Design review of a nanobody against methylmalonyl-CoA epimerase

The target is a methylmalonyl-CoA epimerase from Alphaproteobacteria, an enzyme that interconverts the two epimers of methylmalonyl-CoA. The binder is a nanobody (VHH) of 114 residues. All structures and binding effects described here come from computation, and none has been measured.

Target sequence: MGIDVKEIIKTDKIDHIGIVVPNIEKALEHYKNVFNKIGSKPIISETQNVKISFIKFSNITLELIEPISEKSPISNFLKKNPLGGMHHIGLEVDDLNNTYSDAKNNDLEPLSKPVKGYHGRDLFFLHPKKMMNTLFEILSKN

Starting nanobody sequence: QVQLQESGGGLVQAGGSLRLSCAASGSISGFIGMGWYRQAPGKQREFVAISVAGQMLYAGSVKGRFTISRDNAKNTVYLQMNSLEPEDTAVYYCNVVDRSGSYWGQGTQVTVSA

Modelled complex:
């Protein structure tokens, strides 16, 4: 490599796209009909106030999220988007702690320190104002 | 623009519990997250918990003892703090994240005596 281009966040992989839906069973049936893809059995997280399912493609995963109460972190998204929609993009990185430090030092405004998320992977989010109004979730490798 | 009103701090003995509240008002362009940070004397502000993107996320030092929750109708976030330790003594700040920025409360003091 003749030019040393230093990225702030080194990533080669979109891990998942989070999609908020008003009814996860109906969304799963619709995507089965449209794509012939069968999603995972929905899991209810009472502590997170959501129902979650995954549809795996060869290259990325769709994470379907339904809020199960007004206490859910994403209920306000559905109020503004009653039919659902794309909510966030998950990016995988090799070294999450170093990536966090680089993001913080380059004013990308992480919303937390790296912490353990729903499935046990460490993660943090970037403020969407720094990312063209797009919410990015930065995740460790499995 | 966005105004944050924290309440619920105070003095408590180790092992005790407190519940913090933070109500957001004013011009909120879109809710992304609501959470809590804390700052002990002489230390940098540190992350405690945040409700964002369908997840309730916790710093390792408070996980299992603290529970974040929210009432979206009231634009209010809560922090239930159980099994408090002297090391939890700090000013606790509410943080609200919307599409245009991050907003911080004035802080509420939590003091945990041995």
């Amino acid at each position: 490599m003749g030019i040393d281009v230093k990225e702030i966040i080194k990533t080669d992989k979109i891990d998942h796209i989070g999609i908020v839906v008003p009814n996860i069973e109906k969304a799963l049936e619709h995507y089965k009909n449209v794509f012939n893809k069968i999603g995972s059995k929905p899991i209810i997280s009472e502590t997170q106030n959501v129902k979650i399912s995954f549809i795996k493609f060869s290259n990325i995963t769709l994470e379907l999220i339904e809020p199960i109460s007004e206490k859910s972190p994403i209920s306000n998204f559905l109020k503004k988007n009653p039919l659902g929609g794309m909510h966030h993009i998950g990016l995988e990185v090799d070294d999450l702690n170093n990536t966090y430090s680089d993001a913080k030092n380059n004013d990308l405004e992480p919303l937390s320190k790296p912490v353990k998320g729903y499935h046990g992977r460490d993660l943090f989010f970037l403020h969407p104002k720094k990312m063209m109004n797009t919410l990015f979730e930065i995740l460790s490798k499995n | 623009q966005v105004q944050l009103q924290e309440s619920g701090g105070g003095l408590v003995q180790a092992g005790g519990s407190l519940r913090l509240s933070c109500a957001a008002s004013g011009s909120i362009s879109g809710f992304i997250g609501m959470g809590w940070y804390r700052q002990a004397p002489g230390k940098q502000r540190e992350f405690v918990a945040i409700s964002v993107a369908g997840q309730m996320l916790y710093a390792g030092s408070v996980k299992g003892r603290f529970t974040i929750s929210r009432d979206n109708a009231k634009n209010t976030v809560y922090l239930q703090m159980n099994s408090l330790e002297p090391e939890d003594t700090a000013v606790y700040y509410c943080n609200v994240v919307d599409r245009s920025g991050s907003y911080w409360g004035q802080g509420t003091q939590v003091t945990v005596s041995a």

Residues are numbered sequentially along each chain, without an antibody numbering scheme. The site spans strands, short helices and loops of the target. In the starting model, the nanobody's CDR2 lies across target strand residues V115, L123 and F125 and reaches Q48, Y118 and E137. CDR3 meets target E109, L111, H127 and N133, while CDR1 touches K80, P128 and L135. The framework also takes part, around target E70 to N76 and L111 to V115.

Each trial makes one or more changes to the incumbent, the best design so far, and is compared with it. Changes are always in the binder.

Trial 1. The change is L57T in CDR2, where the leucine rests against target V115, L123 and F125. The binder carrying it is predicted to fall far short of the incumbent in binding the target. The model cannot place it on the target with any confidence, so there are no new contacts to read. Threonine is shorter and branches right next to the backbone, a shape that may suit this hydrophobic patch poorly. The starting design remains the incumbent.

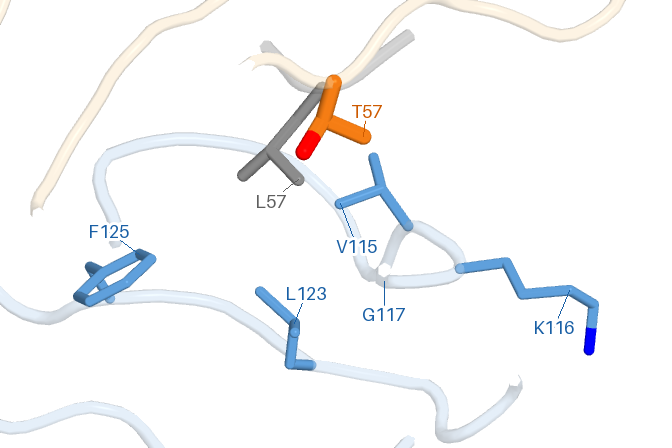
Binder change L57T beside target V115, L123 and F125, with the old side chain in gray, the new one in orange and target residues in blue. Here and below, any dashes link polar atoms that lie close in one sampled model; the text counts only contacts that most of the models share.

Trial 2. R99Q replaces a CDR3 arginine that hydrogen-bonds to target N133 and lies against it. The variant is expected to leave the binder about as able to bind as before. Glutamine stays against N133 but loses the hydrogen bond, which suggests that neither that bond nor the positive charge contributes much. The change is not kept.

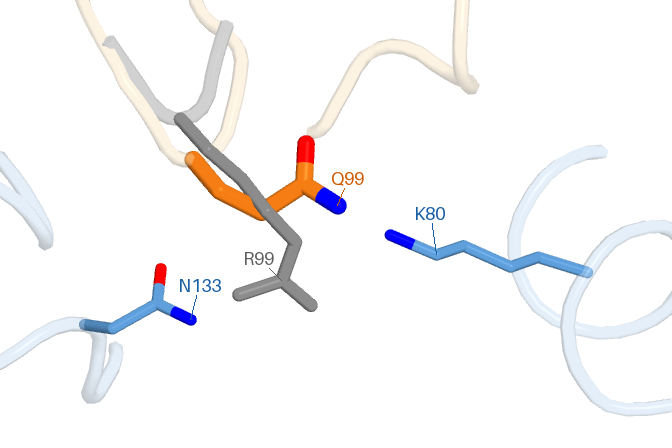
Binder change R99Q with target K80 and N133.

Trial 3. G101S adds a side chain to a CDR3 glycine whose backbone hydrogen-bonds to target H127. Its predicted effect is to improve binding. Serine keeps the bond to H127, and contacts appear elsewhere: binder R99 forms a backbone-to-backbone hydrogen bond with target K129, and binder F47 meets target K113. Since serine gains no partner of its own, it may help by restricting a flexible loop to a useful conformation. The S101 design becomes the incumbent.

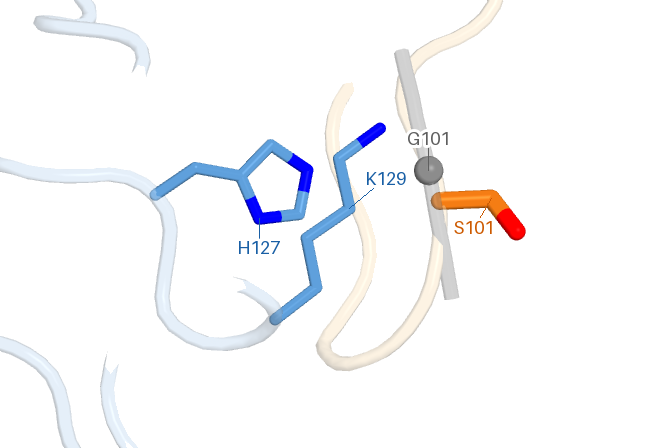
Binder change G101S with target H127 and K129.

Trial 4. L57M puts methionine in place of the CDR2 leucine that sits on target V115, L123 and F125. This binder is predicted to underperform the incumbent. Methionine reaches the same residues, but nearby binder Q55 loses its hydrogen bond to target E137. The longer, more flexible side chain probably fits the patch less exactly and may shift the loop. L57 stays.

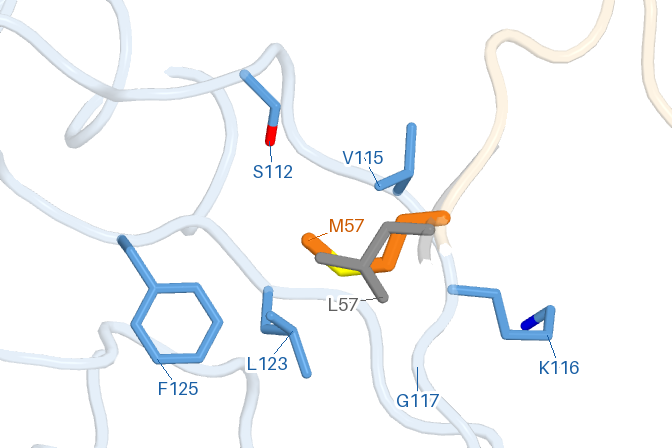
Binder change L57M with target residues including V115, L123 and F125.

Trial 5. S101N enlarges the CDR3 serine, which bonds to target H127 through its backbone. In the prediction, the variant is about as able to bind as the incumbent. Asparagine preserves that bond, while neighbouring binder S102 loses its hydrogen bond to target E109 at no evident cost. This fits the idea that position 101 works through its backbone, with either small polar side chain serving. S101 is retained.

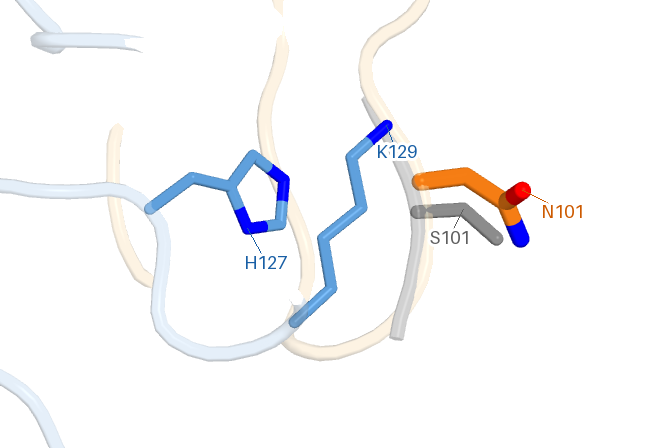
Binder change S101N with target H127 and K129.

Trial 6. S29D introduces an acid in CDR1, where the serine's backbone hydrogen-bonds to target K80. The computed effect on binding is essentially nil. Aspartate only grazes K80, and the backbone bond is gone. Opposite charges might seem a natural match, but no salt bridge forms, perhaps because water solvates both groups well. The incumbent is unchanged.

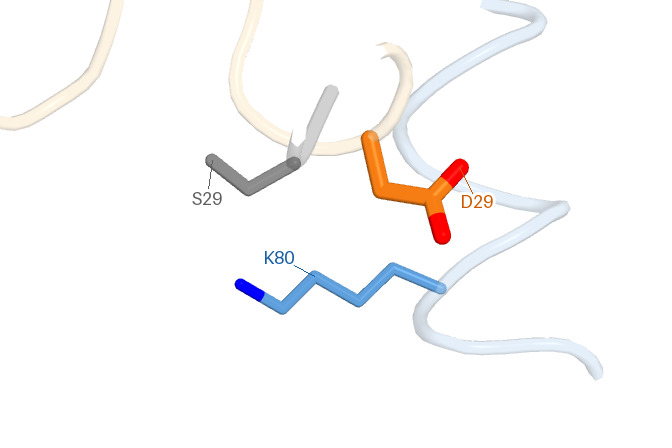
Binder change S29D with target K80.

Trial 7. V52I and R99Y are made together. In CDR2, V52 lies against target F125; in CDR3, R99 hydrogen-bonds to target N133 and to the backbone of K129. The binder carrying both is predicted to outperform the incumbent. Binder I52 stays on F125, offering a little more hydrophobic surface. Y99 gives up the bonds to N133 but still lies against it, keeps the K129 backbone bond and adds contact with target P128. Better nonpolar packing at either position could explain the gain, and this trial cannot separate them. Both changes pass into the new incumbent.

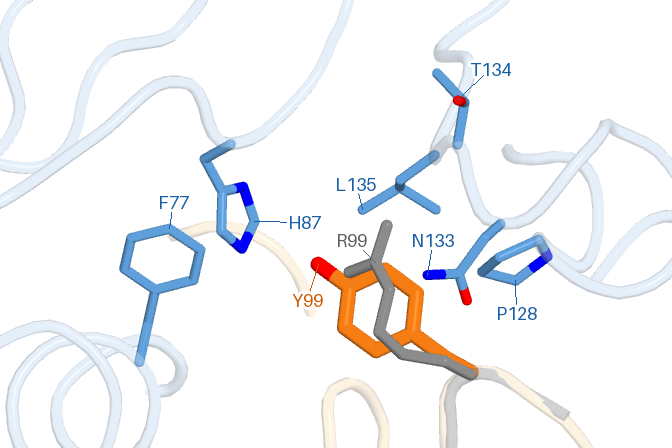
Binder change R99Y with target residues including F77, H87, P128 and N133.

Trial 8. A59G removes the methyl group from a CDR2 alanine that only brushes target V115. The variant is expected to be just as able to bind. Glycine is similarly marginal to V115, so there seems to be little interaction here to lose. A59 is retained.

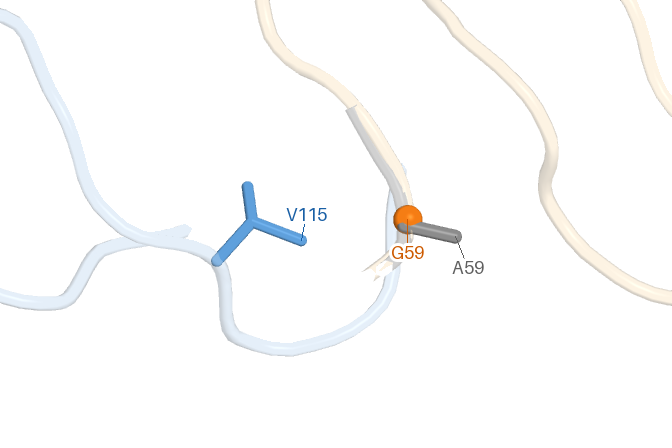
Binder change A59G with target V115.

Trial 9. S29D is tried on the current incumbent, whose CDR1 serine still makes its backbone bond to target K80. The change does essentially nothing to predicted binding. This time aspartate rests against K80, again without a salt bridge or the backbone bond. Closer contact with the lysine apparently brings no net benefit, and S29 stays.

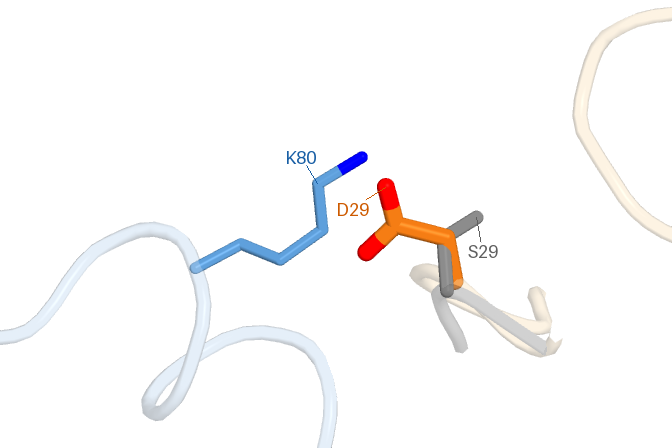
Binder change S29D with target K80.

Trial 10. S29F puts a large aromatic side chain at the same position, replacing the serine bonded to target K80. This binder is predicted to match the incumbent. Phenylalanine lies against the lysine, and the backbone bond is lost. With serine, aspartate and phenylalanine all faring alike, position 29 looks like a permissive edge of the interface. The change is not kept.

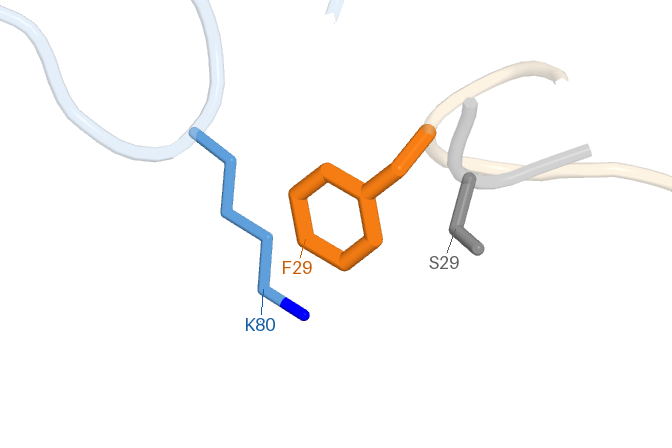
Binder change S29F with target K80.

Trial 11. L57I swaps the CDR2 leucine on target V115, L123 and F125 for its isomer. The variant is expected to leave the binder far less able to bind, and no reliable bound arrangement emerges. Isoleucine matches leucine in size and is similarly hydrophobic, so shape is the likely cause. Like threonine, it branches at the beta carbon, which may crowd the patch or disturb the CDR2 backbone. L57 stays.

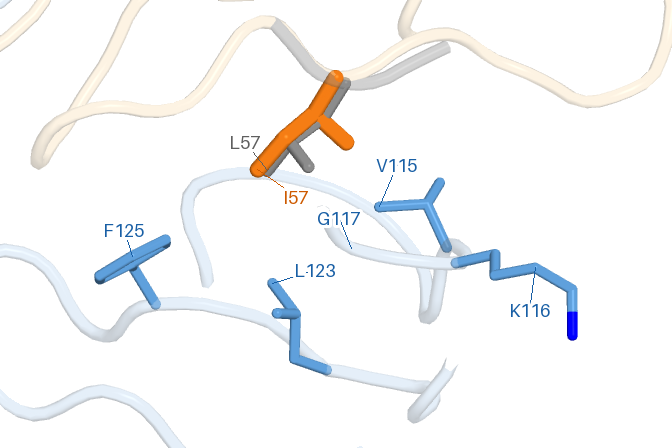
Binder change L57I with target residues including V115, L123 and F125.

Trial 12. Y99T shrinks the CDR3 tyrosine that lies against target P128 and N133 and shares a backbone bond with K129. Predicted binding hardly moves. Threonine keeps the K129 bond and the N133 contact but no longer reaches P128. Elsewhere, binder I32 and I52 gain contact with target L135 and binder A53 with target H88, while binder S102 loses its bond to target E109. These shifts may offset one another, and the aromatic ring appears dispensable. Y99 remains in the incumbent.

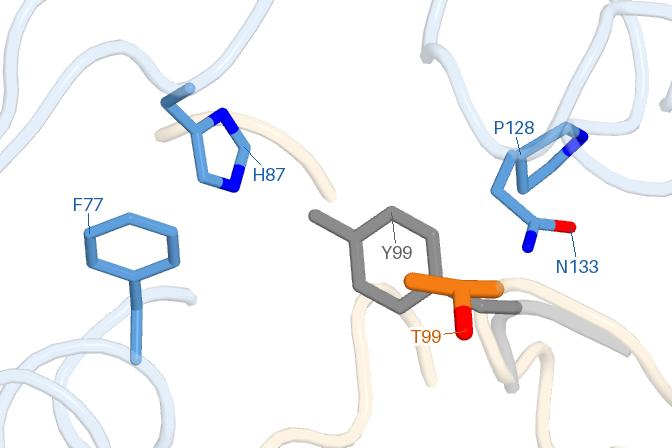
Binder change Y99T with target F77, H87, P128 and N133.

Trial 13. L57G and S102A are made together. The CDR2 leucine covers target V115, L123 and F125, and the CDR3 serine hydrogen-bonds to target E109 and H127. The binder carrying both is predicted to underperform the incumbent. G57 is left just skimming V115, and A102 has only faint contact with its former partners. Binder I50 gains contact with target L111 and S112, and binder Q55 with target L123, while binder N72 loses its packing against target N76. Uncovering the hydrophobic patch is a plausible cost, though the lost serine bonds may share the blame. Neither change is kept.

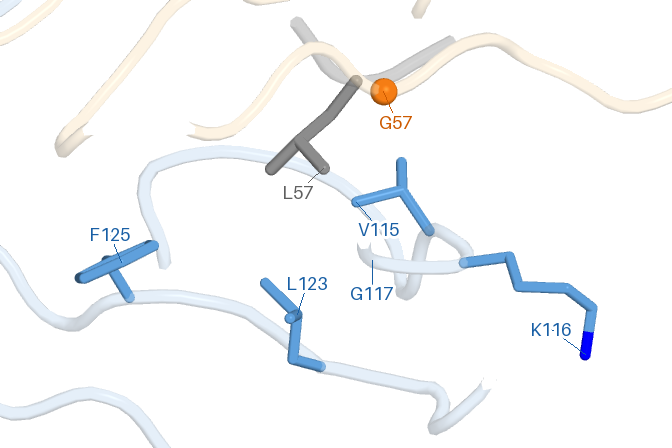
Binder change L57G with target residues including V115, L123 and F125.

Trial 14. L57V shortens the CDR2 side chain that meets target V115, L123 and F125. The variant is expected to be far less able to bind, and the model settles on no dependable complex. Valine joins threonine and isoleucine as a beta-branched residue with a severe penalty. Because even the glycine variant loses less, misplaced bulk near the backbone probably matters more than missing bulk. L57 stays.

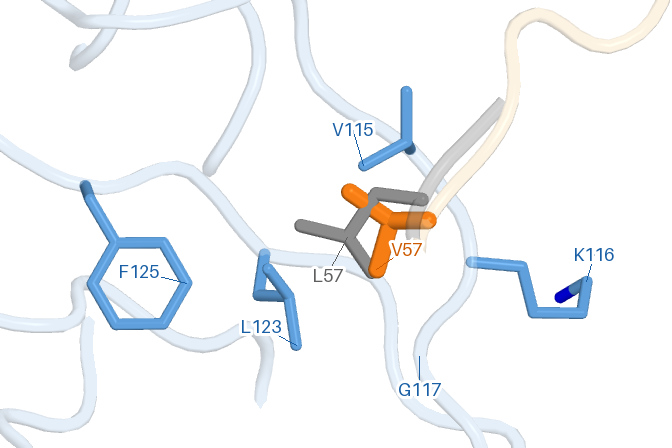
Binder change L57V with target residues including V115, L123 and F125.

Trial 15. I32L and Q55L are made together. I32 in CDR1 rests on target P128, and Q55 in CDR2 hydrogen-bonds to target E137 and the backbone of Y118. The pair sharply reduces predicted binding. L32 keeps P128 and adds target L135, while L55 lies against target Y118, L123 and F125 but cannot make the glutamine's hydrogen bonds. Leaving polar target groups unpartnered beside a leucine could outweigh the extra packing, although neither change is tested alone. Both are discarded.

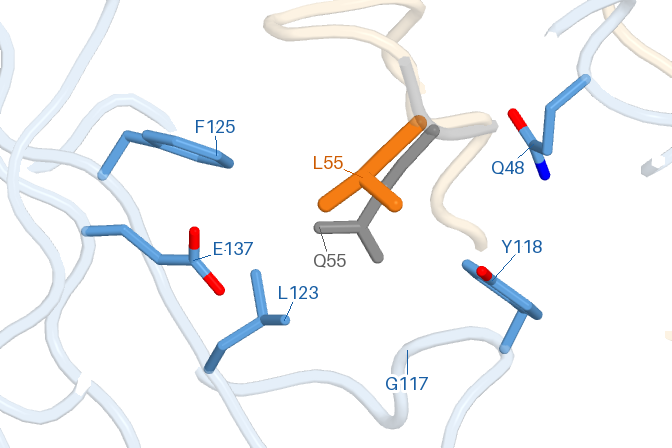
Binder change Q55L with target residues including Y118, L123, F125 and E137.

Trial 16. S51N and I52L alter adjacent CDR2 positions. The serine scarcely reaches target P73, and the isoleucine sits on target F125. This binder is predicted to bind less well than the incumbent. N51 now lies against P73, and L52 touches target L111 as well as F125. The contacts do not explain the loss, and it cannot be assigned to either change. S51 and I52 are retained.

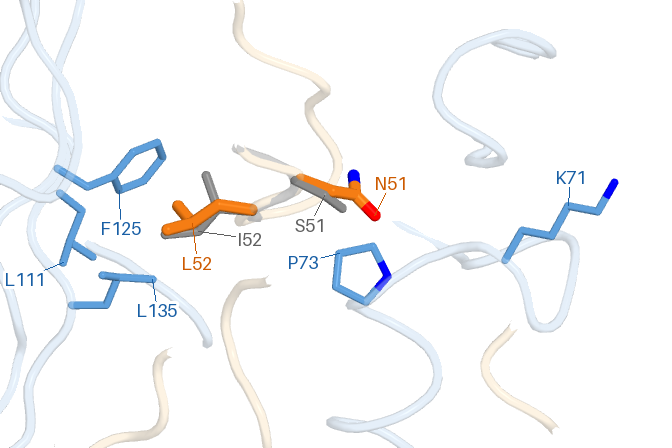
Binder changes S51N and I52L with target residues including P73, L111 and F125.

Trial 17. G54E places glutamate at a CDR2 glycine that only skims target Q48, V50, P73 and I74. The variant is expected to leave the binder better able to bind. E54 reaches target I52, E63, I65 and Y118, and its backbone hydrogen-bonds to target Q48, while binder M56 loses its own bond to that residue. Binder Q55 also gains contact with target F125. Filling space that glycine leaves empty probably accounts for the gain. The carboxylate sits near the like charges of target E63 and E137, so the charge itself may be no help. This design becomes the incumbent.

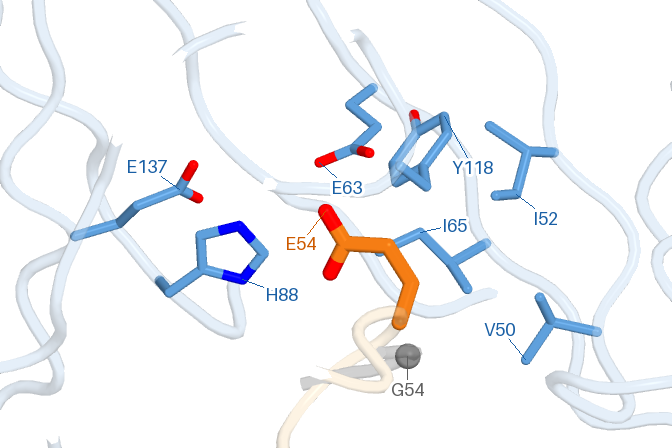
Binder change G54E with target residues including I52, E63, I65, Y118 and E137.

The best design overall carries V52I, G54E, R99Y and G101S. It is predicted to bind far better than the starting nanobody, and its interface is modelled with confidence.

Final nanobody sequence: QVQLQESGGGLVQAGGSLRLSCAASGSISGFIGMGWYRQAPGKQREFVAISIAEQMLYAGSVKGRFTISRDNAKNTVYLQMNSLEPEDTAVYYCNVVDYSSSYWGQGTQVTVSA

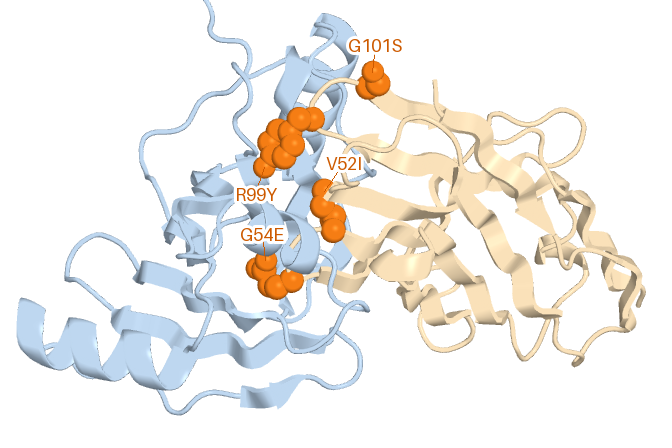
The final complex, with the target in pale blue, the binder in pale orange and the side chains that differ from the start as orange spheres.

The predictions favor a binder whose CDR2 fits closely over the target's strands. Binder position 57 wants leucine on target V115, L123 and F125; methionine does worse, and threonine, isoleucine and valine do far worse. Isoleucine at binder position 52 and alanine at 53 add packing on target F125. Position 54 benefits from a side chain that reaches target I52, I65 and Y118, though glutamate is the only one tried. Glutamine at 55, bonded to the backbone of target Y118, is worth keeping along with binder I32, since replacing both with leucine is very costly.

In CDR3, the predictions favor backbone hydrogen bonds from binder positions 99 and 101 to target K129 and H127. Position 101 prefers a small polar residue to glycine, while 99 tolerates varied side chains. Binder positions 29 and 59 appear to offer little. The main things to avoid are beta branching at 57, trading polar partners for hydrophobic bulk around 55, and assuming that a design with more contacts will have better predicted binding.